The target is a DUF2218 domain-containing protein from Demequina.

Target sequence: MTSTLTGRAATDRAARYAKQLCSHLGRKLDTAFDADTGIGTIVRGGSVATLTCTGTALEIAVTAPTQDDLLALMAVTQNHLERFGEKNELVCVWDDATFLDEYEALRAEMNARRAADRAARDAEQPTEG

Starting minibinder sequence: MSEILRELAEAIEEAKRKGRSDDLIRILQILFKVVDYALEQGSPNYPDLAPIIRTILAIIRAA

A model of the two together, with the target as the first chain:
């Protein structure tokens, strides 16, 4: 079964965030970003996130073979975007709330784990300067 | 449905003919596979893909 979900992050900097997202995630995932059109893809196993840009939003579509894969790629995408756009209060909103409680619990756990990992890294190398 | 796959196939060939970026061609090929797989699986979300794909194709043609 294939599941698809759409969402967006409101911004007038959509192409910059999409490029940043594809560049960052491209370290471990198969990503492509076309600068002329502002279209990108992020491939994670059998799931794919598609990024498109408008003047007012970064539009996101995620397609995955299972619900678990869908939620995972949604969370990876949203978490990185919101981190990149933190000082501009970037927020990613998804169109279907059917599994929103489960999704938000997954995302909160991922965020807490990343915060713990960063804190551990900072404690090992408190400051360089 | 099958019209969307035809539109994507045409877009891939046009992008190759116009010498568009390798990234754009790969993106279009990925989208083709996504739609093709969704059709084979009878996905209930397939209708949501068509507007997204057509918006993408319009963006590509405008660029």

None of these binders has been made or assayed; all structures and binding outcomes are computed predictions.

The first variant combines D23G and I52T. Binder Asp23, in helix 2, rests against target Phe33, and Ile52, in helix 3, against target Ala61. The predicted result is poorer binding, so the starting design remains the incumbent. Gly23 only grazes the target, while Thr52 meets target Thr50. Glycine may destabilize the helix, and threonine offers less nonpolar surface.

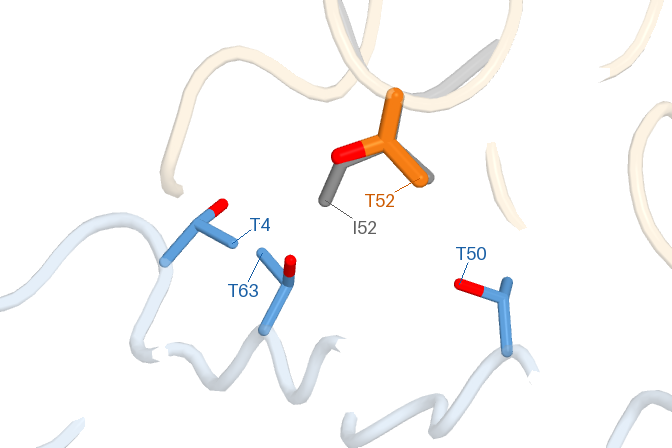
I52T near target Thr4, Thr50 and Thr63 (blue), with the old side chain (gray) overlaid on the pose of the new (orange). Throughout, dashed lines are the polar contacts of just the one model drawn; only those that persist from model to model count as bonds in the text.

D23L, L24F and I30F alter helix 2 where it touches target Phe33, Asp34, Val43 and Val48. In the model, the binder now engages far less readily. No reliable pose emerges, so contacts cannot explain the loss.

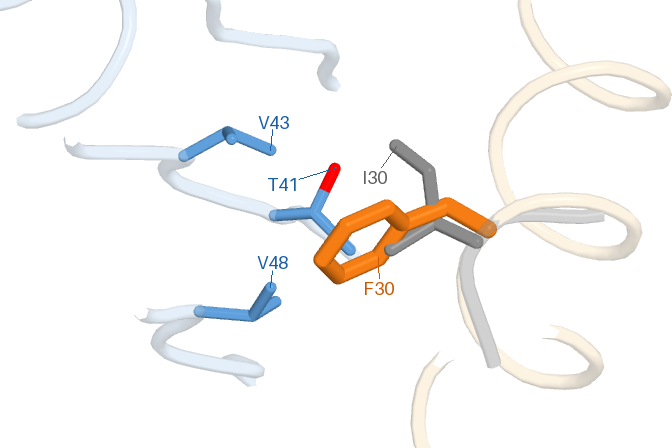
I30F overlaid on the earlier pose, beside target Thr41, Val43 and Val48.

S43T and N45A edit a binder loop, where Ser43 hydrogen-bonds to the backbone of target Thr2 and Asn45 skims target Thr2 and Ser3. Modeling suggests a gain in affinity, and both edits are carried forward. Thr43 has no lasting contact and Ala45 only brushes target Thr2, leaving the gain unexplained.

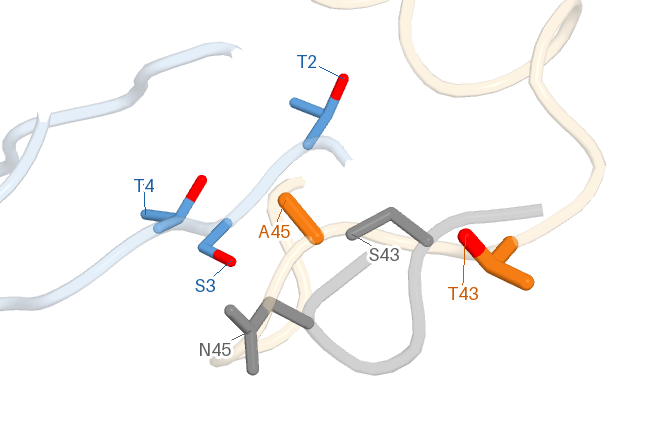
N45A and S43T near target Thr2, Ser3 and Thr4.

V34A, I59R and A63S come next. Binder Val34 contacts target Val48 and Thr63, Ile59 contacts target Ile39 and Thr52, and the terminal Ala63 grazes target Asp36 and Thr37. The edits are expected to improve binding, and all three join the incumbent. The pose shifts: Ala34 meets target Val43, binder Ile30 reaches target Asp30 and Thr31, and Ser63 stays peripheral. Arg59 preserves the old contacts and hydrogen-bonds to the backbone of target Thr37 and Cys53. Either the reseated helix or these bonds could contribute.

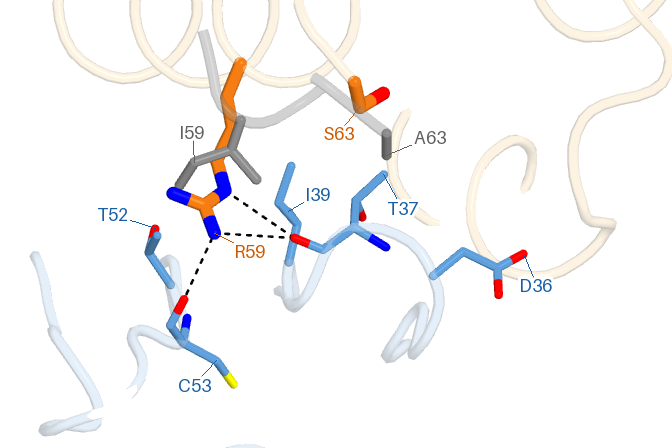
I59R and A63S beside target Asp36, Thr37, Ile39, Thr52 and Cys53.

S21E and A45P replace two loop residues: Ser21, which hydrogen-bonds to target Asp34, and Ala45, which now lies against target Ala64. This form is predicted to perform far worse than the incumbent. Both interactions disappear. Glutamate probably suits the acidic Asp34 poorly, and proline may distort its loop.

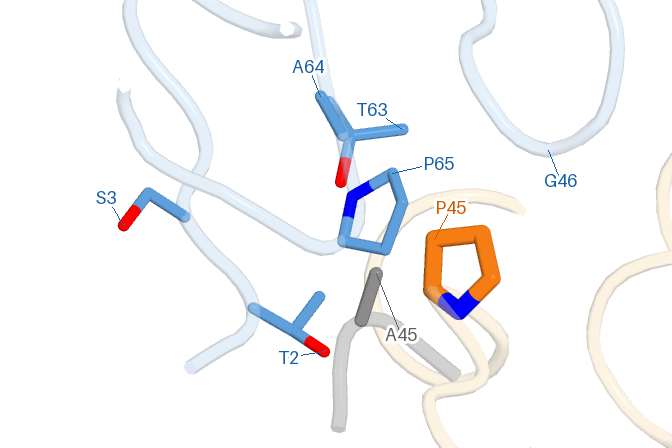
A45P near target Thr2, Ala64 and Pro65.

I27F, D48S and I52M span two helices. Binder Ile27 nestles among target Ala32, Phe33, Asp34, Ile39 and Thr41, Asp48 hydrogen-bonds to target Ser3 and Thr4, and Ile52 touches target Thr50. Affinity is estimated to be lower than the incumbent's. Phe27 lies over target Ile39, Gly40 and Thr41, Ser48 bonds only to target Thr4, and Met52 keeps its partner. Binder Asp23 loses target Phe33, perhaps because the nearby ring is too bulky.

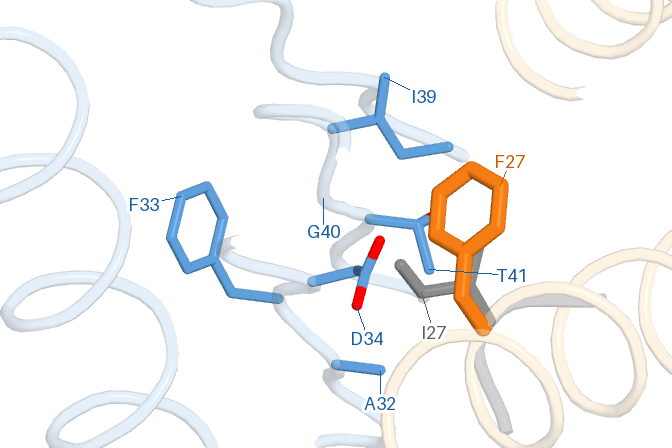
I27F among target Ala32, Phe33, Asp34, Ile39, Gly40 and Thr41.

K33G and L49E replace Lys33, salt-bridged to target Asp30, and Leu49, seated on target Val48 and Thr63. The computed outcome is poorer binding. The bridge vanishes, Glu49 meets target Thr4, and the pose moves. Losing a charge pair and placing a carboxylate at a nonpolar contact are both plausible costs.

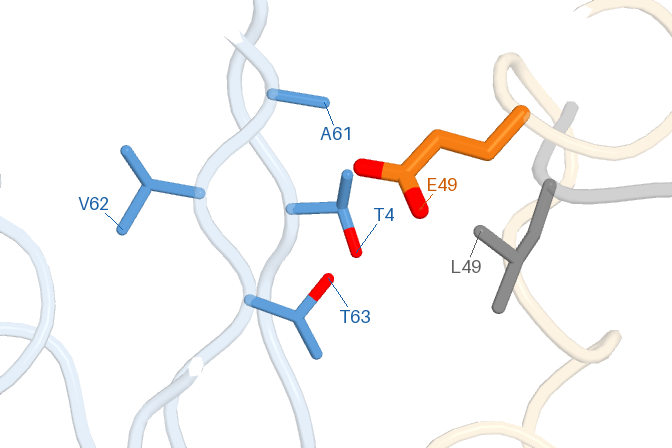
L49E near target Thr4, Ala61, Val62 and Thr63, with the old binder overlaid on the new pose.

R20Q and L49V change the same leucine along with Arg20, a loop residue that skims target Thr37. The binder is now predicted to associate far less readily. Gln20 holds no steady contact, and Val49 keeps target Thr63 but loses target Val48. Both replacements of Leu49 give up Val48, suggesting that leucine's reach matters, although neither is tested alone.

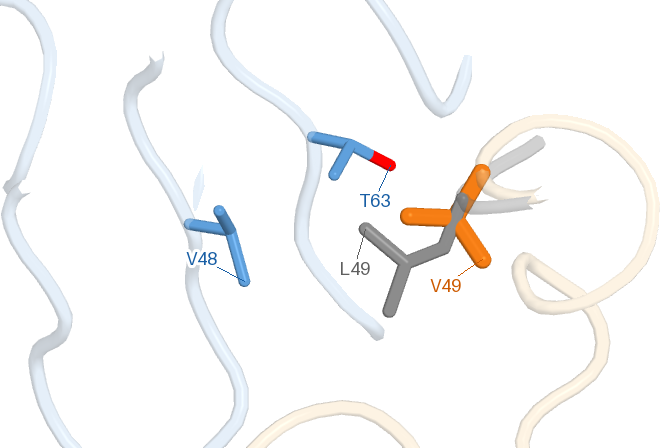
L49V beside target Val48 and Thr63.

R26V and D48N alter Arg26, which touches target Ala32 and hydrogen-bonds to the backbone of target Thr31, and Asp48, bonded to target Ser3 and Thr4. Modeling suggests that affinity is retained, and the incumbent stays. Val26 and Asn48 still touch target Ala32 and Thr4, respectively, without the hydrogen bonds. Those bonds may add little because water competes for them.

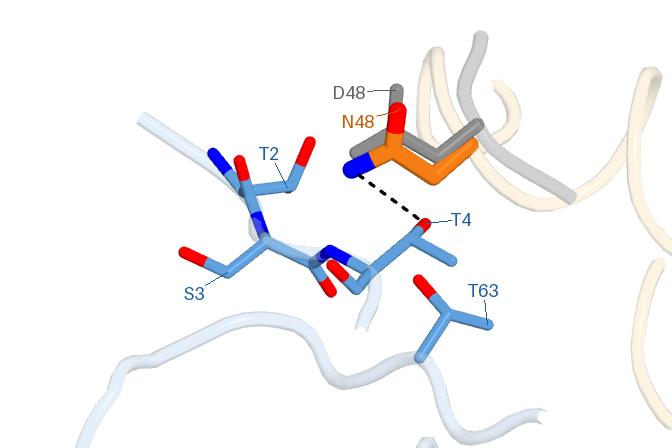
D48N near target Thr2, Ser3, Thr4 and Thr63.

D23G and I30N edit Asp23, which lies against target Phe33 and Asp34, and Ile30, which covers target Asp30, Thr31, Thr41 and Val43. The pair is expected to weaken binding. Gly23 again makes only glancing contact, while Asn30 hydrogen-bonds to target Asp30 and Thr41. The new bonds apparently fail to repay the lost nonpolar surface or glycine's flexibility.

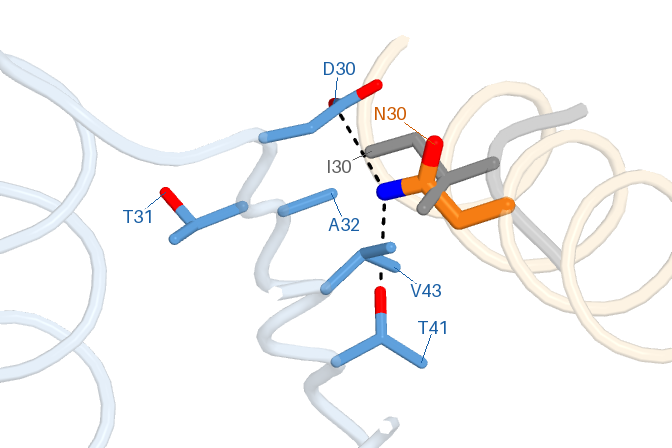
I30N among target Asp30, Thr31, Ala32, Thr41 and Val43.

Y37Q and T43S replace Tyr37, in helix 2 against target Gly45 and Gly46, and Thr43, against target Pro65. This form is predicted to outperform the incumbent and replaces it, restoring the original Ser43. Gln37 has no stable contact and Ser43 only brushes target Pro65, which binder Pro44 now engages. Smaller side chains may let the loop settle, though neither edit can be credited individually.

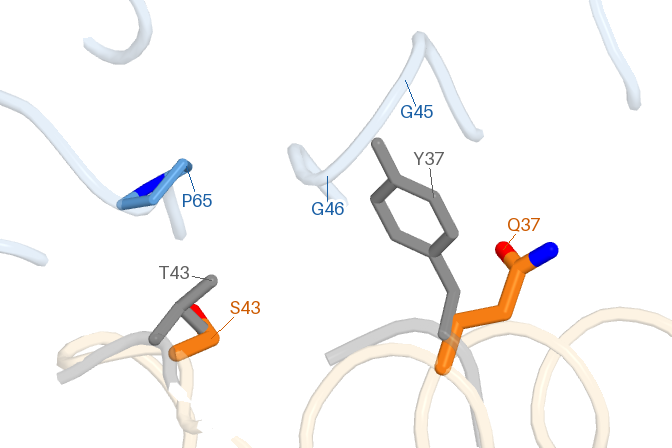
Y37Q and T43S near target Gly45, Gly46 and Pro65.

L24R, P44N and I60M change that binder proline together with Leu24, on target Asp34 and Thr37, and Ile60, on target Ile39. Estimated affinity falls below the incumbent's. Asn44 adds a hydrogen bond to the backbone of target Pro65 and Met60 keeps its partner, but Arg24 scarcely engages. Losing leucine's fit may outweigh the hydrogen bonds gained here and elsewhere.

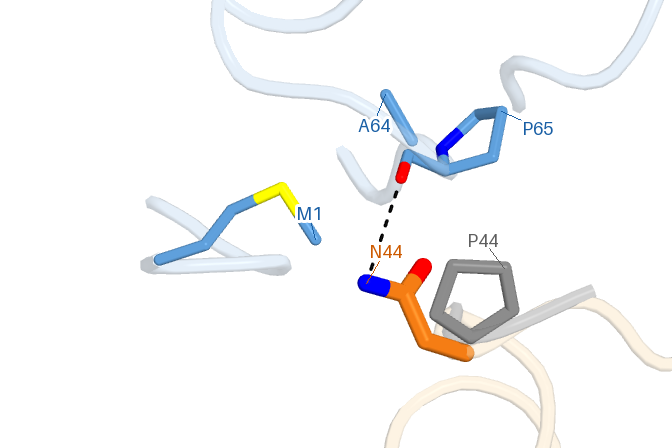
P44N beside target Met1, Ala64 and Pro65.

L31F and R59A alter Leu31, which grazes target Thr41 and Val48, and Arg59, which now rests only on target Thr52. The prediction is essentially unaffected binding, and neither edit is kept. Phe31 reaches target Thr41 and Thr50, while Ala59 loses contact. A gain may offset a loss, or both may matter little.

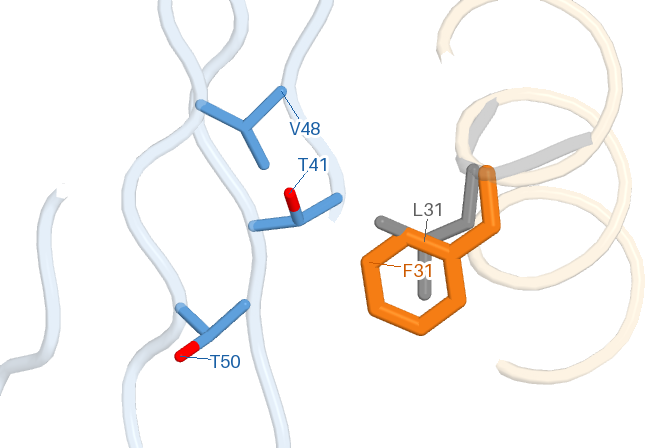
L31F beside target Thr41, Val48 and Thr50.

R26Y and A45Y put tyrosines where Arg26 touches target Ala32 and Ala45 touches target Ala64. The modeled binder now engages far less readily. Tyr26 hydrogen-bonds to target Asp30, and Tyr45 spreads over target Ser3, Thr63, Ala64 and Pro65. However, binder Lys33 loses its salt bridge, and Ile30 loses target Asp30 and Thr31. The rings seem to displace more valuable interactions than they supply.

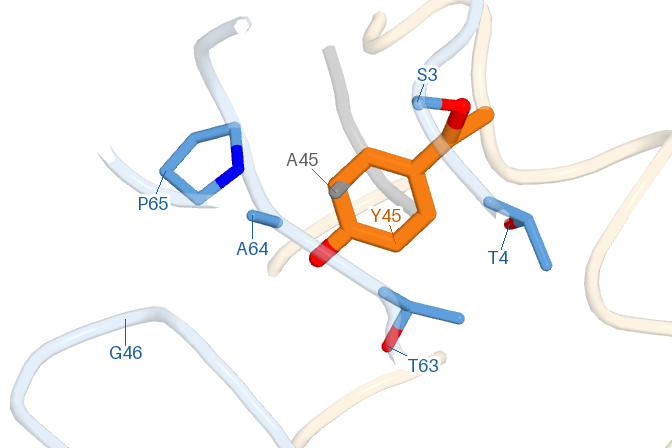
A45Y among target Ser3, Thr63, Ala64 and Pro65.

I27L and S63T edit Ile27, still lying between target Ala32, Phe33, Asp34, Ile39 and Thr41, and Ser63, which skims target Thr37. They are expected to leave binding about as it is, and are not retained. Leu27 contacts target Ile39 and Gly40, and the new threonine leans on target Thr37. An aliphatic residue of similar size appears tolerable at position 27, even with altered contacts.

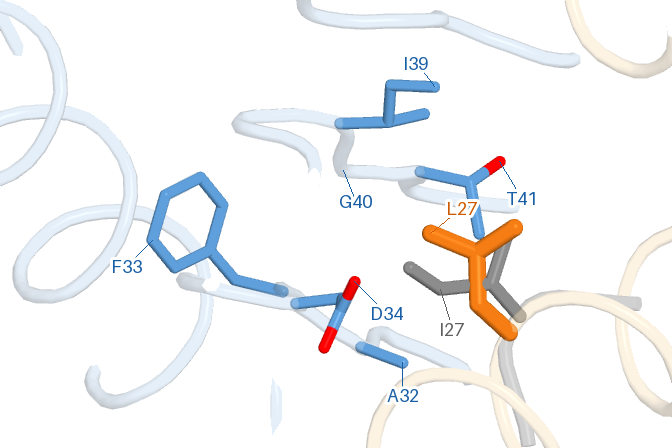
I27L among target Ala32, Phe33, Asp34, Ile39, Gly40 and Thr41.

S21A and R26M replace Ser21, hydrogen-bonded to target Asp34, and Arg26, against target Ala32. This form is computed to perform far worse than the incumbent. Met26 keeps its contact, but Ala21 lacks the bonding hydroxyl, and the pose shifts. Since valine is tolerated at position 26 and both variants lacking Ser21 fare very poorly, the lost hydrogen bond is the likelier cause.

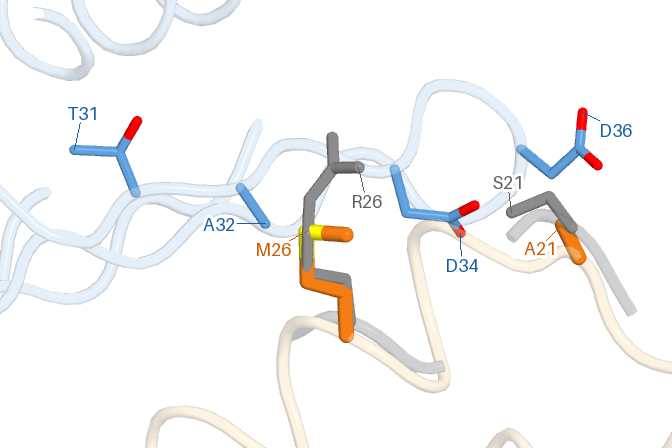
R26M and S21A near target Thr31, Ala32, Asp34 and Asp36.

The best design overall carries V34A, Y37Q, N45A, I59R and A63S. It is predicted to bind far better than the start, with a confidently modeled interface.

Final sequence: MSEILRELAEAIEEAKRKGRSDDLIRILQILFKAVDQALEQGSPAYPDLAPIIRTILARIRAS

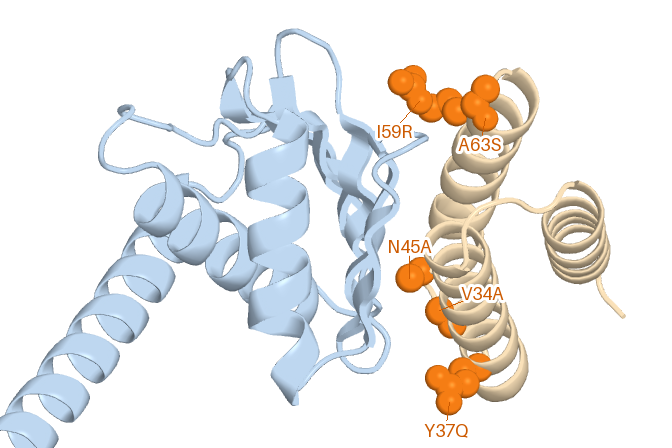
The final complex, with the target pale blue, the binder pale orange and side chains that differ from the start as orange spheres.

The predictions favor a binder that lays aliphatic side chains across the target's strands. In helix 2, Leu24 covers target Asp34 and Thr37, isoleucine or leucine at position 27 meets target Ile39, and Ile30 covers target Thr41 and Val43. In helix 3, Leu49 reaches target Val48, while Ile52, Ile56 and Ile60 together cover target Thr50 and Ile39. Two polar interactions appear worth preserving: the Ser21 hydroxyl with target Asp34, and the Lys33 charge with target Asp30. Alanines at binder positions 34 and 45 and glutamine at 37 accompany the predicted gains, whereas positions 26, 48 and 59 tolerate some change.

Because every variant combines edits, these preferences are inferences. With that caution, the predictions disfavor glycine in helix 2, aromatic rings at binder positions 27, 30 and 45, shorter or charged replacements for Leu49, and extra hydrogen bonds obtained at the expense of nonpolar contact.